# Design review: a nanobody against an ArsR-type helix-turn-helix protein

The target is a bacterial HTH arsR-type domain-containing protein, possibly one domain of it: MSDKLLESQAAVFKALGHPSRLLMVKALAGGERCVCELRTLVGADMSTVSKHLTVLKNAGVVEADRRGNNIYYRLVLTCLSGVFTCLDADSRCPGVQRPGKCSCS

The starting binder is a nanobody (VHH): QVQLQESGGGLVQAGGSLRLSCAVSGIAIRNYWLYWYRQAPGKQRELVAIILSYDRTNYADSAKGRFTISRDNTKNTVYLQMDNLKPEDTAVYYCNATEGFLNYWGQGTQVTVSS

Folding the sequences together gives this model.
């Protein structure tokens, strides 16, 4: 039971462990987007983007919603916003002005 | 209060050029992902161009090679240079700024390309 939970949680981090997937997930934190927009965001062909979205969907990070000829994706694992806030805050430390401690909080 | 104001739209003949500007107040654009979208009558809004961290840019296929997104952080302004314009580029163009859950839109500027 606990091994299954750790495997599930590890799968989420594996799904986030690609720059294109992370880019799309961060964009989806601001609202749902159609797959065509996600393709433009990533700058890759549709087959590559579709594979990335499948990885995210299978890990429970995003969901798809078909609307006519368009497919929209939304972020469902919304707790990731806290992770991105932490990581973004760390990268926004004023290292040029005041190299010093930055913390996740 | 955050405000995005587009300008530079208008009527232009096919093959011509326009430069759109998006003046931003209330936030520093340096910290935001910046986008240009467009929407033609009866069509869904379409992402045209994006500029990310360290001026990384991407473009929709319809815009590649003709449009250039840029920004001037000191003027807090985003630009879209549009060259070799075609009638199918006719649309209302919107700038957009995002950071995490924050998502700000301009009111749009009309671009009309005549044959």
């Amino acid at each position: 039971m606990s091994d299954k939970l750790l495997e599930s949680q590890a799968a989420v981090f594996k799904a986030l462990g690609h720059p294109s997937r992370l880019l799309m997930v961060k964009a989806l934190a601001g609202g749902e987007r159609c797959v065509c927009e996600l393709r433009t965001l990533v700058g890759a062909d549709m087959s590559t983007v579709s594979k990335h979205l499948t990885v995210l969907k299978n890990a429970g990070v995003v969901e798809a919603d078909r609307r006519g000829n368009n497919i929209y994706y939304r972020l469902v694992l919304t707790c990731l916003s806290g992770v991105f806030t932490c990581l973004d805050a760390d990268s926004r430390c004023p290292g040029v002005q005041r190299p010093g401690k930055c913390s996740c909080s | 209060q955050v405000q995005l104001q587009e300008s530079g739209g208008g009527l232009v003949q096919a093959g011509g050029s326009l430069r759109l500007s998006c003046a931003v107040s209330g936030i520093a654009i340096r910290n935001y992902w910046l986008y240009w979208y467009r929407q033609a009558p009866g069509k869904q809004r379409e992402l045209v161009a994006i500029i990310l961290s360290y001026d990384r840019t991407n473009y929709a296929d319809s815009a590649k090679g003709r449009f250039t997104i840029s920004r001037d952080n000191t003027k807090n302004t985003v630009y879209l240079q549009m060259d070799n314009l075609k009638p199918e580029d006719t649309a209302v163009y919107y700038c957009n700024a995002t950071e995490g859950f924050l998502n700000y839109w301009g009111q749009g500027t009309q671009v009309t390309v005549s044959s």

The site comprises target helix residues L23, K26, A27, A29, G30, E37, R39, T40, L41, V42 and R92, strand residues N70 and Y72, and loop residues R33 and G43. Numbering runs sequentially along each chain and follows no antibody scheme. All structures and binding effects here are computed, not measured. Each mutant is built on the running best and compared with it.

## 1. R56A

The R56A mutant's predicted affinity for the target increases, making it the running best. In CDR2, the arginine only grazes target L23 and V42, and the alanine has no stable contact. Elsewhere, binder Y35 gains a hydrogen bond to target R33. The benefit may come from that bond, or from removing a charged side chain beside a hydrophobic patch.

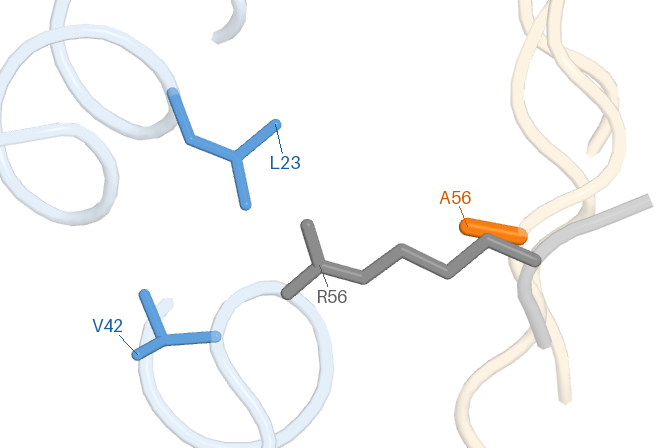
R56A is shown with the old side chain in gray, the new one in orange, and target L23 and V42 in blue. Dashes in these pictures mark polar contacts in a single prediction; the discussion ignores those that don't recur across predictions.

## 2. D55G and F101D

After D55G in CDR2 and F101D in CDR3, predicted affinity is higher, and both are carried forward. Binder position 55 makes no lasting contact with either residue. Binder F101 rests against target S81, whereas D101 only skims A29, G30 and S81. These contacts do not explain the gain, and neither substitution can be credited alone.

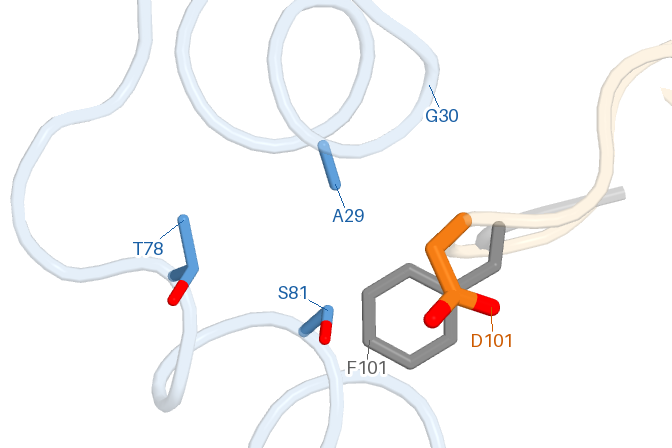
F101D is shown with target A29, G30, T78 and S81.

## 3. N103Y

N103Y, in CDR3, greatly diminishes predicted binding and is set aside. The asparagine hydrogen-bonds to the backbone of target G30, which the tyrosine merely brushes. New packing between binder L52 and target L23 does not compensate. A short amide probably meets this backbone at a distance that a long aromatic side chain cannot match.

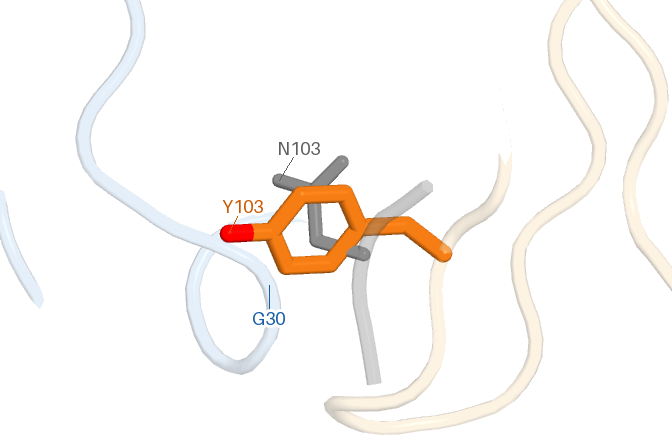
N103Y is shown with target G30.

## 4. S53W and T98S

With S53W in CDR2 and T98S in CDR3, modelled affinity decreases, so the running best stands. Binder S53 has no stable contact, while W53 lies against target D88, S91 and R92. The serine at 98 loses the threonine's faint contact with target R33. Binder N31 also gains a backbone hydrogen bond to target R92, and binder L52 settles against target L23. The added contacts leave the decline unexplained, and either substitution could be responsible.

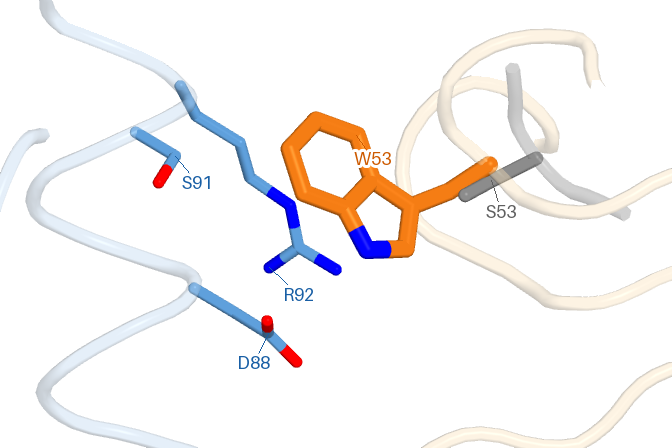
S53W is shown with target D88, S91 and R92.

## 5. L52F and N58H

After L52F and N58H, both in CDR2, predicted affinity is much lower, and neither is kept. In the running best, L52 lightly touches target L23 and L41, and N58 hydrogen-bonds to the L41 backbone. The mutant cannot be placed reliably on the target. Histidine may break that bond or phenylalanine may crowd the patch, but the effects are not separable.

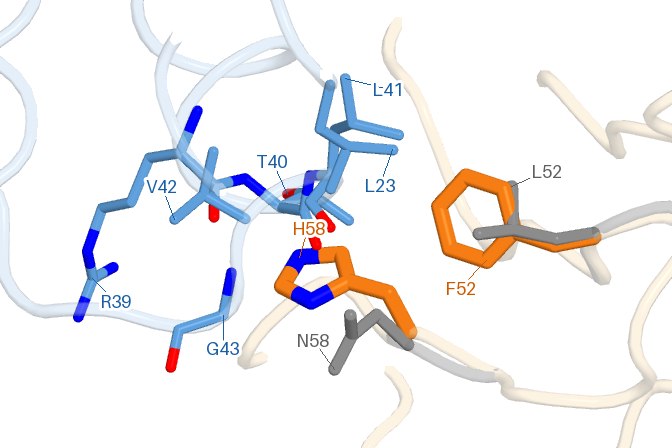
L52F and N58H are overlaid on the earlier design's pose, with target L23, R39, T40, L41, V42 and G43.

## 6. G100E

G100E, in CDR3, sharply weakens predicted binding and is dropped. The glycine's backbone hydrogen-bonds to the backbone of target G30, while the mutant has no dependable binding geometry. Glutamate here creates an acidic run with binder E99 and D101, so repulsion within the loop or from target D88 is a plausible cause.

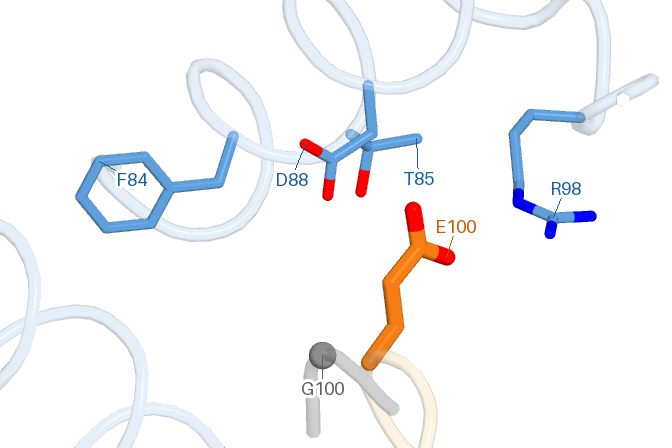
G100E is shown with target F84, T85, D88 and R98.

## 7. W33V

The W33V mutant's computed affinity falls steeply, and tryptophan stays at this CDR1 position. Its broad ring lies against target L23, K26 and A27. With valine, no convincing complex emerges. A small branched side chain probably cannot cover this stretch of helix, even though it is also hydrophobic.

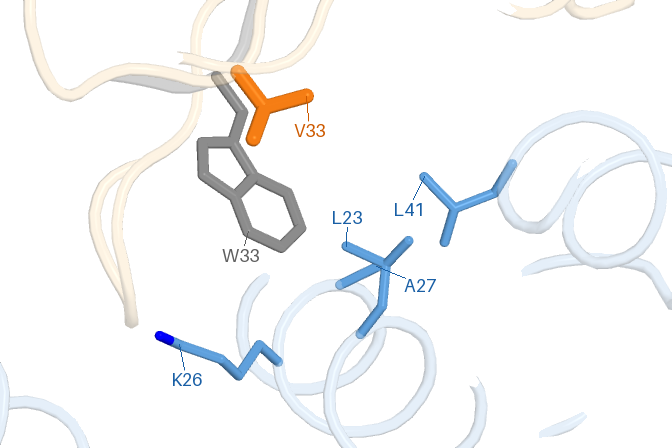
W33V is shown with target L23, K26, A27 and L41.

## 8. Y35V and I50F

After Y35V in CDR1 and I50F in CDR2, expected affinity is far lower, and the pair is discarded. Binder Y35 both packs against target R33 and hydrogen-bonds to it, while binder I50 sits against target L41. The mutant's placement is uncertain. Valine lacks the tyrosine's ring and hydroxyl, and phenylalanine may be too bulky beside L41, so either could account for the loss.

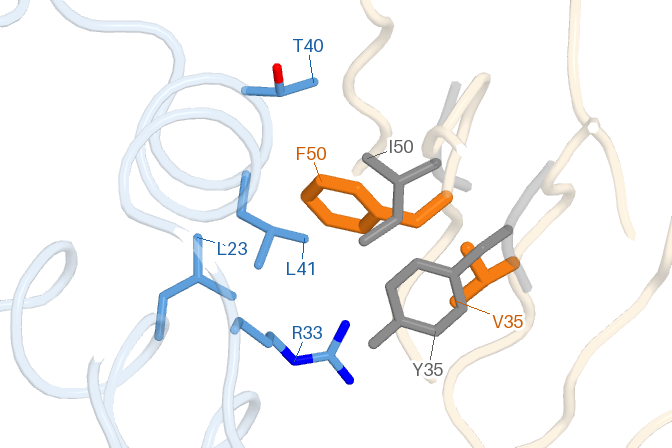
Y35V and I50F are shown with target L23, R33, T40 and L41.

## 9. G100K

G100K diminishes predicted binding, and CDR3 retains its glycine. Lysine preserves the backbone hydrogen bond with target G30 and adds packing against target T85. It also brings a positive charge close to target R92, and that repulsion may outweigh the extra packing.

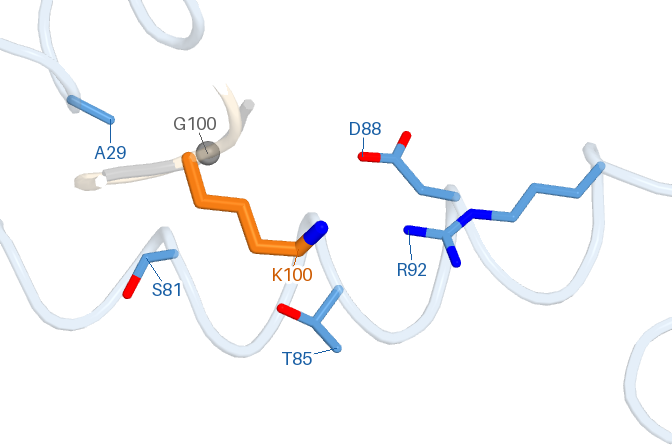
G100K is shown with target A29, S81, T85, D88 and R92.

## 10. G100N

The G100N mutant's predicted affinity is roughly maintained, leaving the running best unchanged. The backbone bond with target G30 gives way to hydrogen bonds with target T85 and the S81 backbone, plus packing against S81. The exchange appears about even. Because this neutral side chain is tolerated, charge or greater length is a likelier problem for glutamate and lysine than the loss of glycine itself.

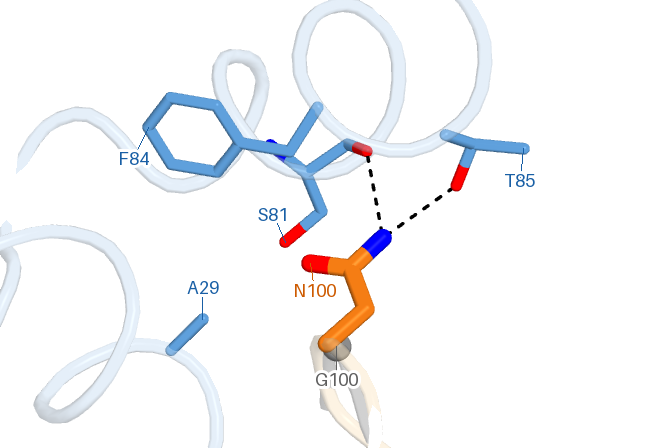
G100N is shown with target A29, S81, F84 and T85.

## 11. N31W and Y35D

After N31W and Y35D, both in CDR1, modelled affinity is much lower, and neither is adopted. Beforehand, binder N31 rests against target R92, and binder Y35 packs and hydrogen-bonds with target R33. The mutant yields no trustworthy pose, although aspartate could in principle pair with arginine. Both mutants lacking Y35 fare badly, which suggests the tyrosine matters, but each carries a second substitution.

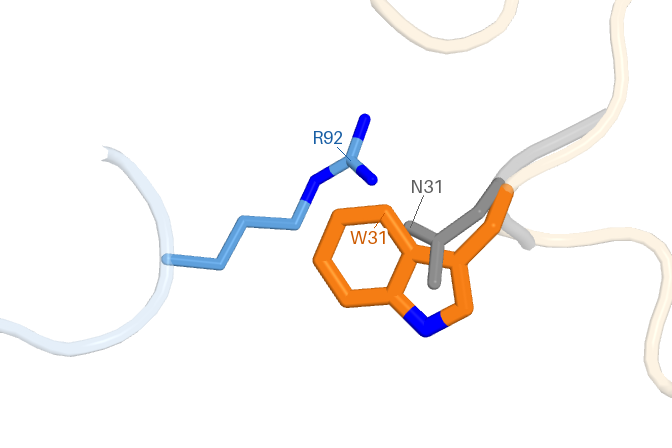
N31W is overlaid on the earlier design's pose, with target R92.

## 12. S53Y

S53Y, in CDR2, greatly reduces predicted binding and is not kept. Serine makes no persistent contact, and tyrosine only grazes target D88, so the contacts do not explain so large a drop. Together with the mutant containing S53W, this hints that the loop accommodates large aromatics poorly here.

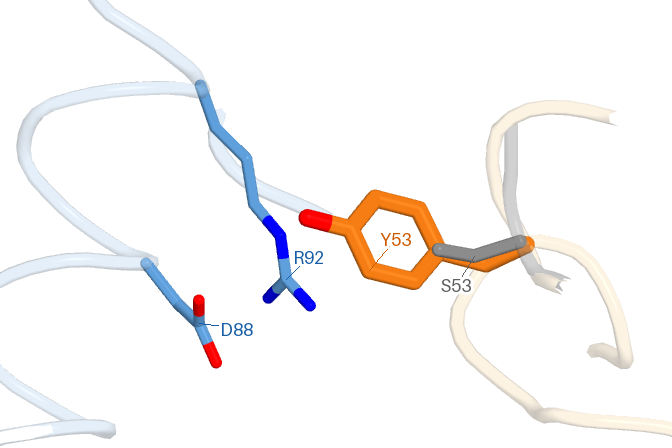
S53Y is shown with target D88 and R92.

## 13. T98E

The T98E mutant's predicted affinity decreases sharply, so the running best stands. This CDR3 threonine has only marginal contact with target R33. Glutamate might seem a natural partner for that arginine, yet the mutant has no reliable pose. One possibility is that another negative charge is costly beside binder E99 and D101.

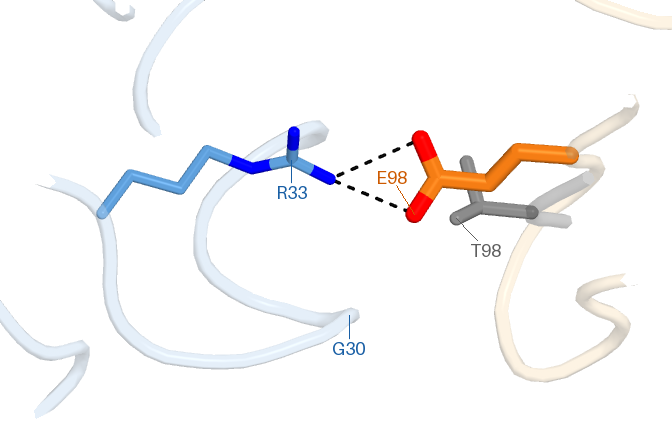
T98E is shown with target G30 and R33.

## 14. T98Q

After T98Q, predicted affinity is higher, and this mutant becomes the running best. Where threonine scarcely reaches target R33, glutamine hydrogen-bonds to it and to the backbone of target K26 and A27. It also packs against target A27 and G30.

Glutamine and glutamate have similar reach, but the amide can both donate and accept hydrogen bonds. A carboxylate only accepts them and would be a poor partner for backbone carbonyls. That difference plausibly separates T98Q from T98E, while threonine and serine are probably too short to span these groups.

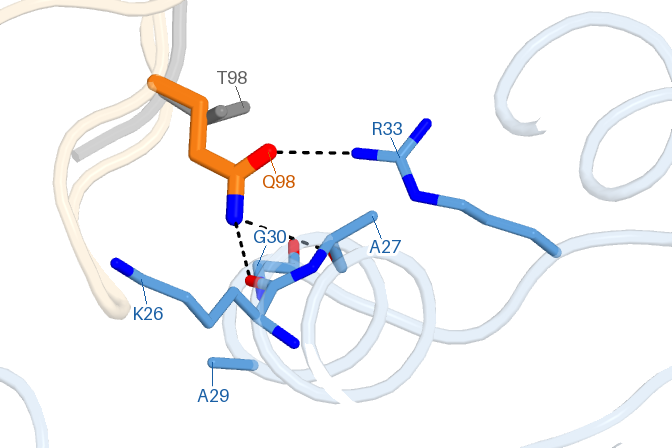
T98Q is shown with target K26, A27, A29, G30 and R33.

## 15. N31S

N31S, in CDR1, leaves predicted binding essentially unaffected and is not carried forward. The asparagine lies against target R92, whereas serine has no stable contact. Meanwhile, binder framework residue Q44 gains a hydrogen bond to target Y72. Either the R92 contact contributes little or the new bond offsets its loss.

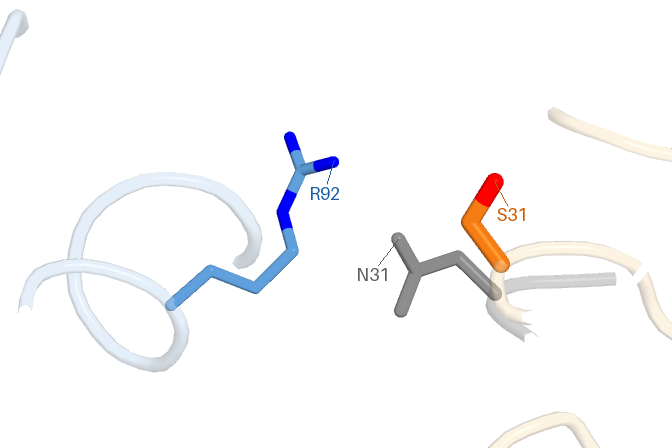
N31S is shown with target R92.

## 16. L52K

The L52K mutant's computed affinity decreases, so CDR2 keeps its leucine. Lysine packs against target L23, which leucine only brushes, but binder N58 loses its hydrogen bond to the target L41 backbone. That loss, or the cost of a charge beside hydrophobic residues, may explain the decline.

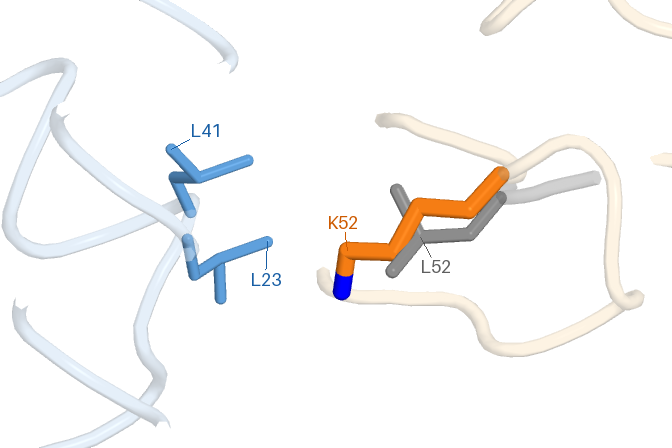
L52K is shown with target L23 and L41.

## The best design

The best design overall carries D55G, R56A, T98Q and F101D. It is predicted to bind far better than the starting nanobody, and its interface is modelled with confidence.

Its sequence is: QVQLQESGGGLVQAGGSLRLSCAVSGIAIRNYWLYWYRQAPGKQRELVAIILSYGATNYADSAKGRFTISRDNTKNTVYLQMDNLKPEDTAVYYCNAQEGDLNYWGQGTQVTVSS

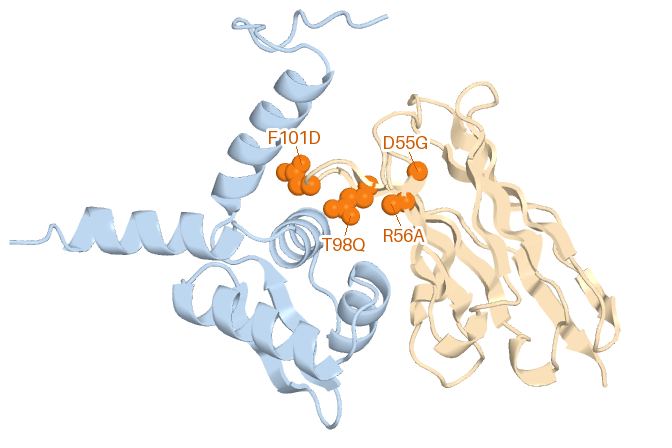
The final complex shows the target in pale blue and the binder in pale orange, with side chains that differ from the start as orange spheres.

## What this target wants from a binder

The predictions favor a broad aromatic at binder position 33, with tryptophan covering target L23, K26 and A27. They also favor neutral amides that reach the target backbone: Q98 to K26 and A27, N103 to G30, and probably N58 to L41. Target R33 hydrogen-bonds with binder Y35, Y37 and Q98. The case for keeping Y35 and N58 is less direct, since neither is changed alone.

The modelled interface also includes binder Y37 against target E37, L47 against E37 and T40, and I50 against L41. Binder Q44 hydrogen-bonds to target N70, and binder D61 forms a salt bridge with target R39. The individual importance of these contacts is untested.

Elsewhere on the binder, the predictions favor alanine over arginine at 56, and G55 with D101 as a pair. They tolerate serine at 31 and asparagine at 100. They disfavor valine at 33, lysine at 52, tyrosine and possibly other large aromatics at 53, glutamate at 98, glutamate or lysine at 100, and tyrosine at 103. At the positions tried, a well-placed neutral hydrogen-bonding group is a better predicted route to affinity than simply adding bulk or charge.